# Reshaping a nanobody against a sigma-70 region 2 protein

The starting design is a 116-residue nanobody that sits against a helical face of its target, an RNA polymerase sigma-70 region 2 domain-containing protein from Puia dinghuensis. Every structure and effect on binding described here is a computational prediction, not a measurement.

Target sequence: MKNQAPKPKTQQAMKEMDPYAEEQELLLALEKREVKAFLRLFKDYNDDLMIFAYSQLNNQKKAEETVQELFEELWSAGRFKEIKPPIYKFLVGELSRICESKISQ

Starting nanobody: EVQLQASGGGLVQAGGSLRLSCAASRSIAGTRLIGWYRQAPGKQRELVASIFSNGVTYYPDSVKGRFAISRDNAENTVYLQMNSLKPEDTAVYYCNTRNSVTNQFWGQGTQVTVSS

This is the structural model for those sequences.
């Protein structure tokens, strides 16, 4: 009788190594306003969001302010429950709306 | 030094389609953001499509549903499929690659003219 392939890592072991590896775990922690979850969100997305904001605004100061505005609004308004996976697409969508408002005249 | 060569522009009737290509002289597999921009006479250059290294795309409302960006890392080429073209899409189209806020490269433009 053939045995199955080696067992995969359990969900518990993955959570102990990186509690935010799954988007749902990160989102749940953000909903609880955990500071480490927010820092992880910033670490994972800020660089690409900055590149995107600069690509629309062509102004480094405005790009920095706009990305900061996005993160501050998410945190202060507690809007993490509004995020629908994939998180990346949601963040780019929100950032693009802010950027477009600054480009209009 | 990365050189970008945009091509595929031309004259097309309203409602028609064009496919733009942007060939890169070096690998684009790790490029964090690739975009297509357009500039009509007397207007500022505007973004019309972006694609991130992970495949996520962005389109402004003016072209959403009509334009599609894609990348072929094996051919070092980025495409813009433009469907249901309108006279207001008339512009010079440019491609751009970015790996950081300051590290970017622009292609030469290709003219797209949409007649009514």
């Amino acid at each position: 009788m053939k045995n199955q392939a080696p067992k995969p890592k359990t969900q518990q072991a993955m959570k102990e190594m990186d509690p935010y590896a799954e988007e749902q775990e990160l989102l749940l922690a953000l909903e609880k306003r955990e500071v480490k979850a927010f820092l992880r969100l910033f670490k994972d997305y800020n660089d690409d969001l900055m590149i995107f904001a600069y690509s629309q605004l062509n102004n480094q100061k405005k790009a920095e302010e706009t990305v900061q505005e996005l993160f501050e609004e998410l945190w202060s308004a507690g809007r993490f429950k509004e995020i629908k996976p994939p998180i990346y697409k949601f963040l780019v969508g929100e950032l693009s709306r802010i950027c477009e408002s600054k480009i209009s005249q | 030094e990365v050189q970008l060569q945009a091509s595929g522009g031309g004259l097309v009737q309203a409602g028609g389609s064009l496919r733009l290509s942007c060939a890169a002289s070096r690998s684009i597999a790790g490029t964090r953001l690739i975009g297509w921009y357009r500039q009509a006479p007397g207007k500022q250059r505007e973004l019309v499509a972006s694609i991130f290294s992970n495949g996520v795309t962005y389109y402004p409302d003016s072209v959403k549903g009509r334009f599609a960006i894609s990348r072929d890392n094996a051919e070092n080429t980025v495409y813009l499929q433009m469907n249901s073209l309108k006279p207001e899409d008339t512009a010079v189209y440019y491609c751009n690659t970015r790996n950081s806020v300051t590290n970017q490269f622009w292609g030469q433009g290709t003219q797209v003219t949409v007649s009514s």

Residues are numbered sequentially along each chain, without an antibody numbering scheme.

All three of the binder's loops, or CDRs, take part. In CDR1, Arg32 forms a salt bridge with target Asp48, and Leu33 lies against target Ile51 and Phe52. In CDR2, the binder's own Phe52 joins Asn54 and Val56 around target Tyr88, while Tyr58 hydrogen-bonds to target Glu100. In CDR3, Arg98 and Val101 meet target Tyr54 and its neighbours. Framework residues Tyr37 and Leu47 reach target Ser55 and Gln56, respectively.

Each candidate carries one substitution in the binder and is compared with the parent sequence, meaning the best design so far.

## p.Val56Arg in CDR2

The p.Val56Arg candidate is predicted to bind more weakly than the starting design. Valine rests against target Tyr88, whereas the arginine version cannot be placed reliably. A positive charge may be unwelcome beside target Lys89.

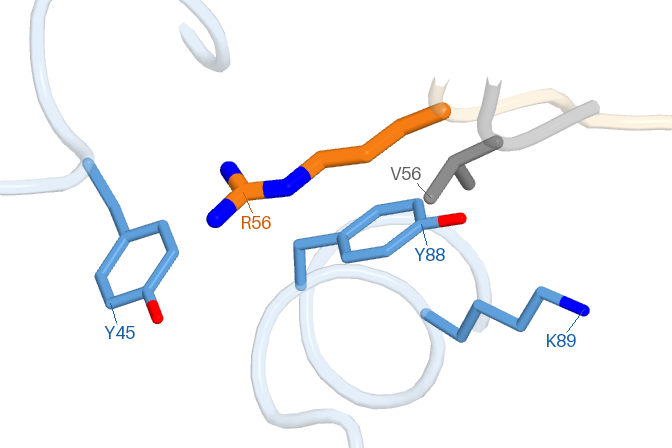
The p.Val56Arg site, with the old side chain in gray, the new one in orange, and target Tyr45, Tyr88 and Lys89 in blue. Throughout, dashed lines are the polar contacts of just the one model drawn; the text counts only contacts that most of the models share.

## p.Leu33Ala in CDR1

With p.Leu33Ala, the design comes out behind in the prediction. Leucine touches target Ile51 and Phe52, and alanine is probably too short to cover that hydrophobic pair. The modelled complex is too uncertain to show what alanine does instead.

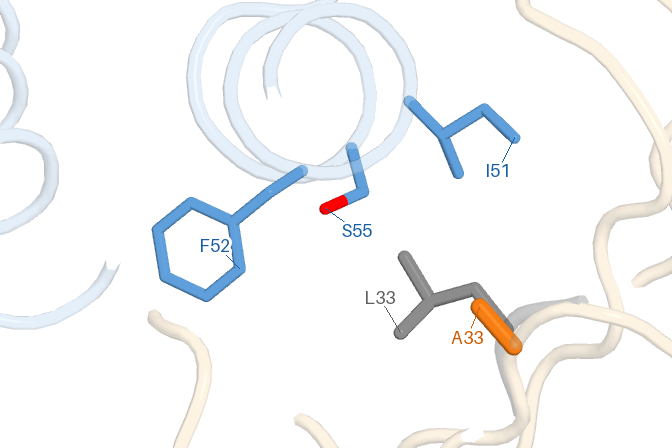
The p.Leu33Ala substitution beside target Ile51, Phe52 and Ser55.

## p.Val101Ile in CDR3

The substitution p.Val101Ile is predicted to be harmless but brings no gain, so it is not kept. Isoleucine retains valine's contacts with target Met50 and Tyr54 and loses the one with Gln60, suggesting that the hydrophobic pair matters more.

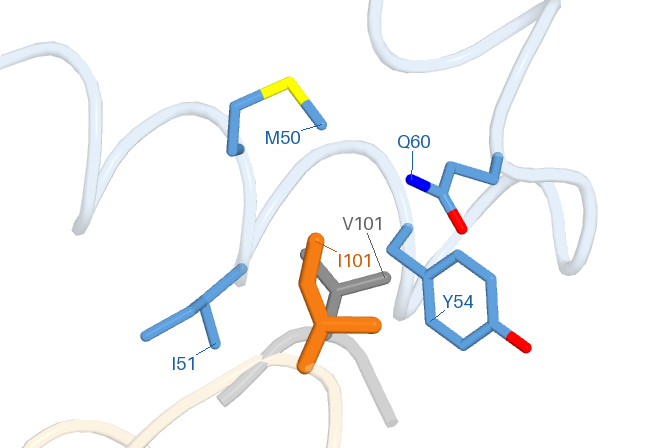
Target Met50, Ile51, Tyr54 and Gln60 around the binder's p.Val101Ile substitution.

## p.Val101Leu in CDR3

Predicted binding is about the same with p.Val101Leu. Leucine reaches target Met50, Tyr54 and Gln60, just as valine does. This patch seems to accept several aliphatic shapes without rewarding an extra carbon, and valine stays.

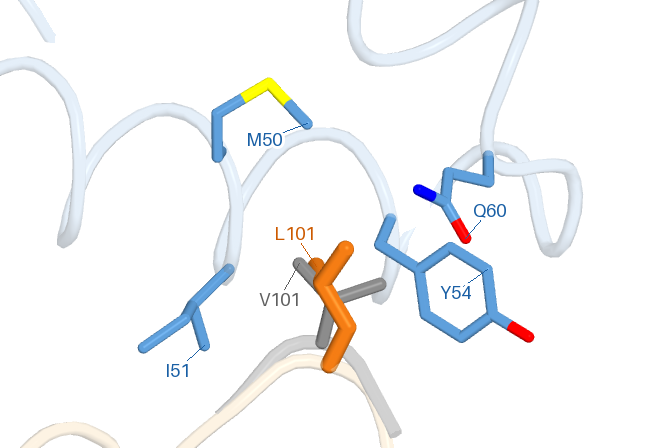
A close-up of p.Val101Leu with target Met50, Ile51, Tyr54 and Gln60.

## p.Ser50Tyr in CDR2

Introducing p.Ser50Tyr is predicted to be harmful. The small serine only grazes target Phe52, and with tyrosine there is no dependable arrangement of the two proteins. A bulky ring may need more room than this spot offers.

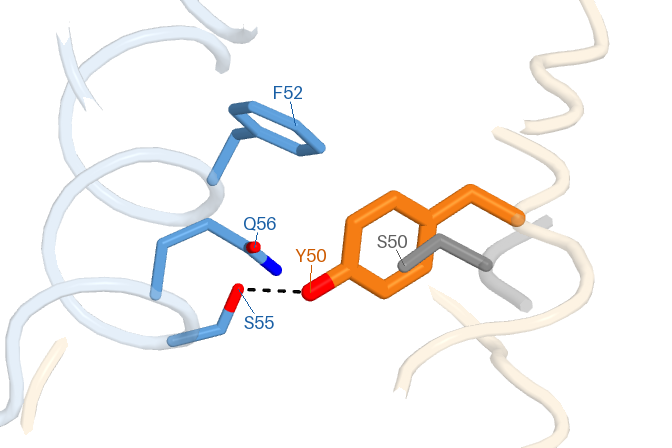
The p.Ser50Tyr site facing target Phe52, Ser55 and Gln56.

## p.Ile34Leu in CDR1

The p.Ile34Leu candidate falls behind the parent sequence in the prediction. Isoleucine makes no consistent contact with the target, and the leucine variant's placement is uncertain, so contacts do not explain the result. An indirect effect on the nanobody's shape is possible.

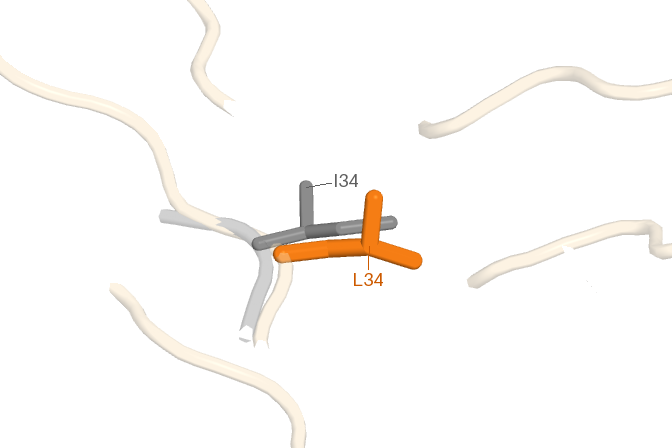
The p.Ile34Leu substitution, with no target residue near enough to be drawn.

## p.Ser50Asp in CDR2

With p.Ser50Asp, the nanobody is predicted to bind more tightly, and this candidate becomes the parent sequence. Aspartate settles against target Phe52, which serine only brushed. Elsewhere, binder Arg98 gains a hydrogen bond to target Ser55. Taken with the tyrosine result, this suggests room for a compact polar group that improves the fit without crowding it.

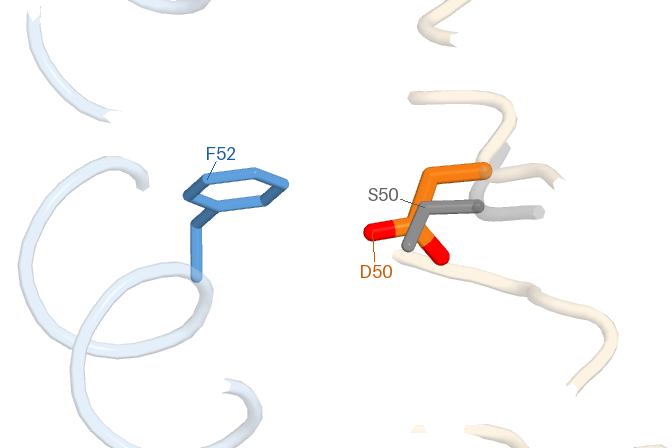
The binder's p.Ser50Asp substitution next to target Phe52.

## p.Arg98Phe in CDR3

The p.Arg98Phe candidate is predicted to bind far more weakly than the new parent sequence. Arginine lies along target Ile51 and Ser55 and hydrogen-bonds to the serine, while the phenylalanine version yields no trustworthy complex. A broad, rigid ring may fit poorly where a slender chain can bend.

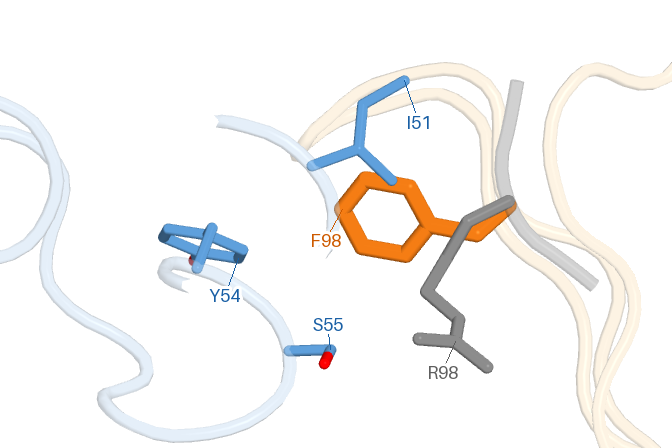
A view of p.Arg98Phe with target Ile51, Tyr54 and Ser55.

## p.Phe52Leu in CDR2

The binder substitution p.Phe52Leu is predicted to be harmful. The original ring spans target Phe52, Tyr88 and Val92, but leucine reaches only Tyr88. Other binder residues let go too: Leu33 of target Phe52, Asn54 of target Tyr88, and Val56 of target Lys89. The ring therefore appears to help seat the surrounding interface.

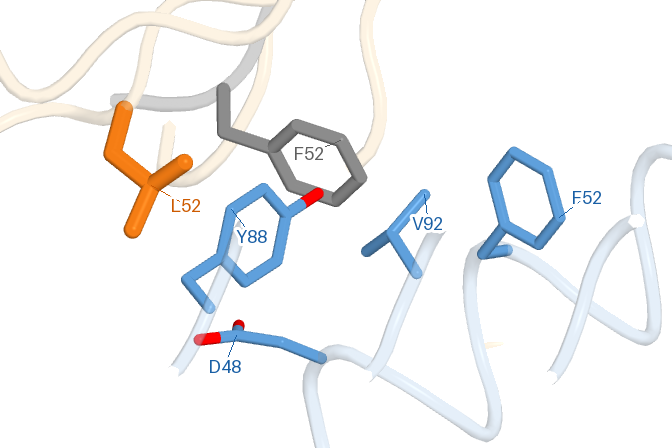
The binder's p.Phe52Leu site among target Asp48, Phe52, Tyr88 and Val92.

## p.Tyr58Phe in CDR2

In the prediction, p.Tyr58Phe comes out about level, leaving the parent sequence unchanged. Removing the hydroxyl costs hydrogen bonds to target Ser96 and Glu100. The ring still meets target Phe52, Val92 and Ser96, however, and adds Gly93. Those hydrogen bonds may be worth little overall, as often happens when water can stand in for a polar partner.

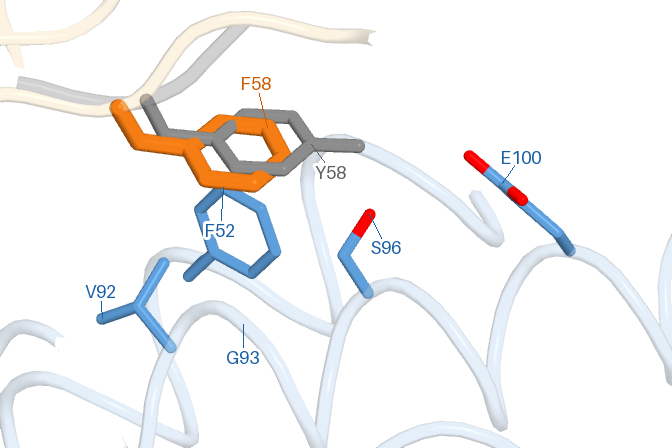
The p.Tyr58Phe substitution with target Phe52, Val92, Gly93, Ser96 and Glu100.

## p.Tyr58Leu in CDR2

Weaker binding is predicted for p.Tyr58Leu. Tyrosine covers target Phe52, Val92 and Ser96, while leucine leaves the docking unresolved. Since phenylalanine is tolerated, the likely problem is the missing aromatic ring. Hydrophobicity alone does not seem to be enough.

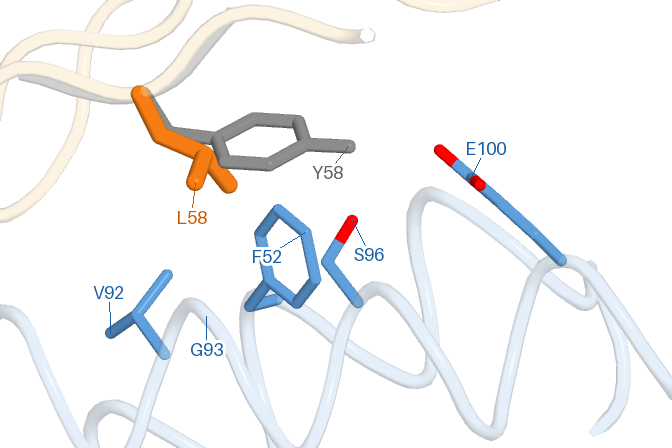
Target Phe52, Val92, Gly93, Ser96 and Glu100 around the binder's p.Tyr58Leu site.

## p.Asn54Arg in CDR2

The substitution p.Asn54Arg is predicted to be neutral and is not carried forward. Arginine leans on target Tyr88 as asparagine does. Its added length and charge find no new partner, which may be why little changes.

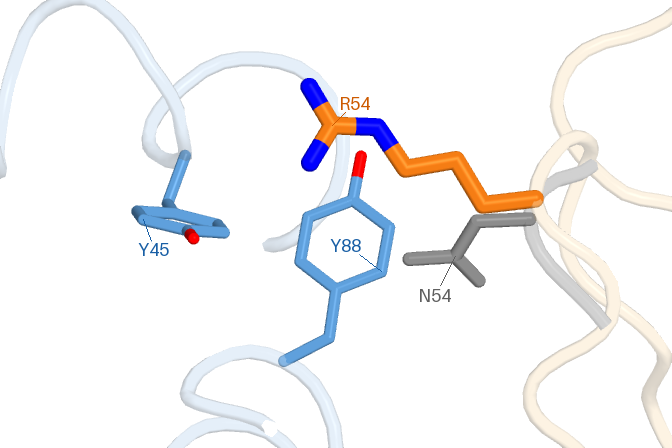
The p.Asn54Arg site near target Tyr45 and Tyr88.

## p.Arg98Met in CDR3

The p.Arg98Met candidate comes out far ahead in the prediction, so Met98 joins Asp50 in the parent sequence. Methionine keeps the contact with target Ile51 and picks up Tyr54, giving up arginine's hydrogen bond to target Ser55. That serine now bonds to binder Asp50 and touches binder Leu47. Binder Val101 gains a contact with target Gln60, while Val56 loses one with target Lys89.

Methionine is flexible like arginine but uncharged, and slimmer than phenylalanine. That combination plausibly suits this largely hydrophobic patch, with the aspartate taking over the polar role.

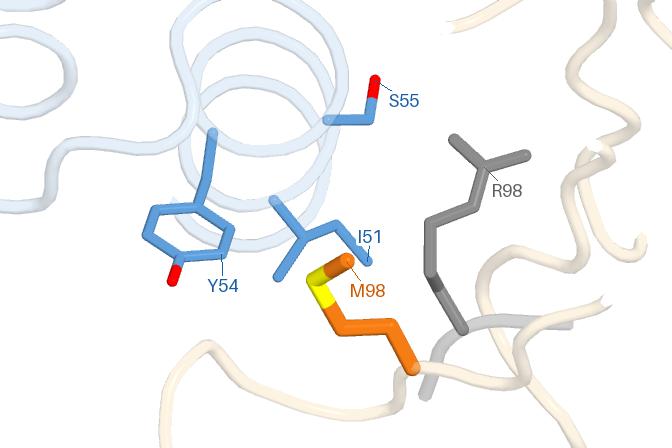
A close-up of p.Arg98Met against target Ile51, Tyr54 and Ser55.

## p.Asn54Phe in CDR2

Against the updated parent sequence, p.Asn54Phe is predicted to be very harmful. The nanobody shifts on the target. Where asparagine touched target Tyr88, phenylalanine meets target Phe38, Phe71 and Glu72, and binder Tyr37 and Val56 lose their respective contacts with target Ser55 and Tyr88. The ring may favor a different hydrophobic patch at the expense of the wider fit.

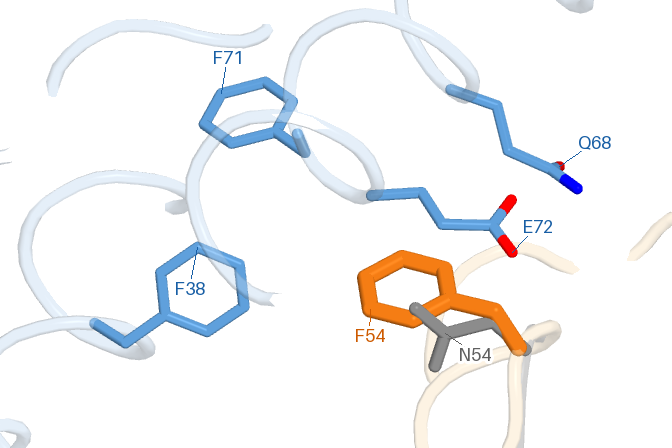
The p.Asn54Phe site with target Phe38, Gln68, Phe71 and Glu72, showing the old binder laid onto the new pose.

## p.Gln104Asp in CDR3

With p.Gln104Asp, the nanobody is predicted to bind far more weakly. Glutamine makes only glancing contact with target Tyr54, and the aspartate variant has no convincing placement. So light a contact does not explain so large a loss.

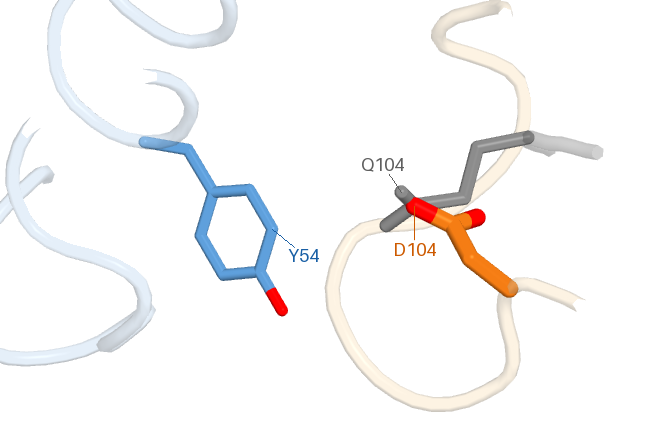
The p.Gln104Asp site beside target Tyr54, with the variant laid onto the earlier design's pose.

## p.Tyr58Glu in CDR2

The prediction puts p.Tyr58Glu far behind. In the current parent sequence, tyrosine touches target Phe52, Gln56 and Ser96 and hydrogen-bonds to Gln56 and Glu100. Glutamate instead touches target Phe52 and Val92 and forms a salt bridge with target Lys89, which also bonds to the backbone of binder Thr57. Meanwhile, binder Leu47 loses contact with target Ser55. The new polar pairings apparently cannot make up for the ring and its contacts.

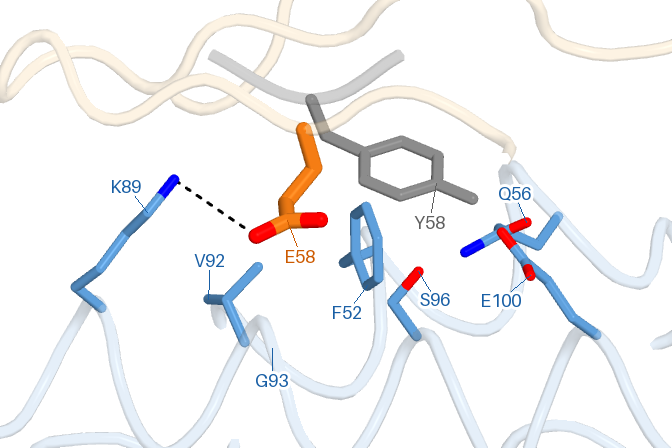
The p.Tyr58Glu substitution among target residues including Phe52, Gln56, Lys89, Val92 and Glu100.

## p.Val56Leu in CDR2

The substitution p.Val56Leu is predicted to be helpful and is kept. Valine touches only target Tyr88, whereas leucine also reaches target Lys89 and Val92. Lysine has a long hydrocarbon stem, and leucine may use that surface without bringing the positive charge that arginine would.

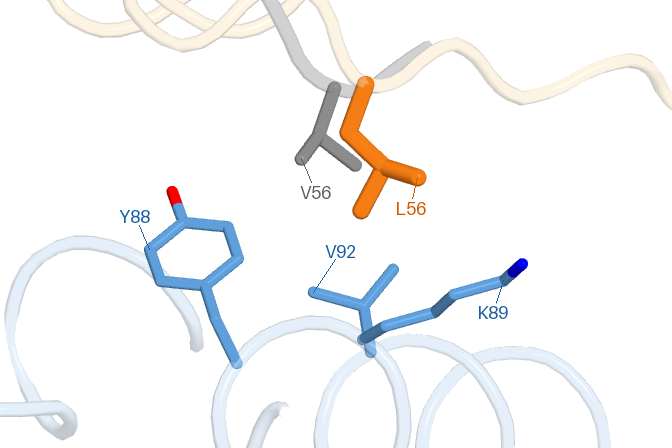
The p.Val56Leu site alongside target Tyr88, Lys89 and Val92.

## The resulting design

The best design combines p.Ser50Asp, p.Val56Leu and p.Arg98Met. It is predicted to bind far more tightly than the starting nanobody, and its interface is modelled with confidence.

Final sequence: EVQLQASGGGLVQAGGSLRLSCAASRSIAGTRLIGWYRQAPGKQRELVADIFSNGLTYYPDSVKGRFAISRDNAENTVYLQMNSLKPEDTAVYYCNTMNSVTNQFWGQGTQVTVSS

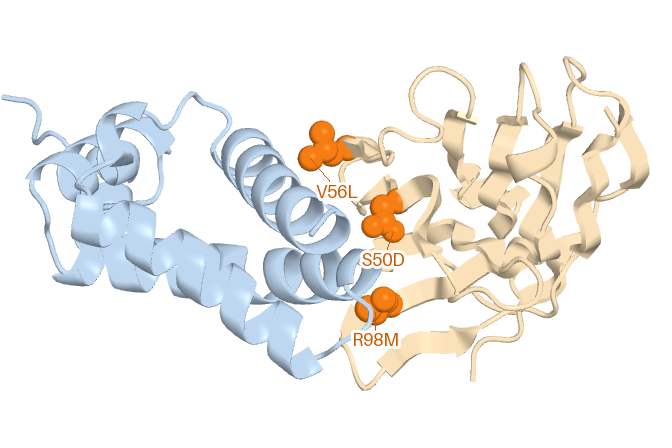
The whole final complex, with the target in pale blue, the binder in pale orange and the substituted side chains as orange spheres.

## What this target wants from a binder

The predictions favor aromatic rings at binder positions 52 and 58, covering the target surface around Phe52, Tyr88, Val92 and Ser96. Leucine falls short at both, while the hydroxyl at 58 appears optional in the one background tested.

Around those rings, they favor nonpolar side chains with enough reach: binder Leu33 on target Ile51, Leu56 across target Tyr88, Lys89 and Val92, and especially the flexible Met98 against target Ile51, Tyr54 and Ser55. Binder position 101 accepts valine, isoleucine or leucine. Among polar contacts, the compact binder Asp50 supplies a hydrogen bond to target Ser55. Binder Arg32 keeps its salt bridge with target Asp48, though no candidate tests its value.

The changes to avoid in the binder, on these predictions, are bulky rings at 50, 54 and 98, alanine at 33, arginine at 56 and glutamate at 58, even with the salt bridge it brings. Binder Ile34 and Gln104 also call for caution: they make little or no contact with the target, yet the substitution tried at each weakens predicted binding.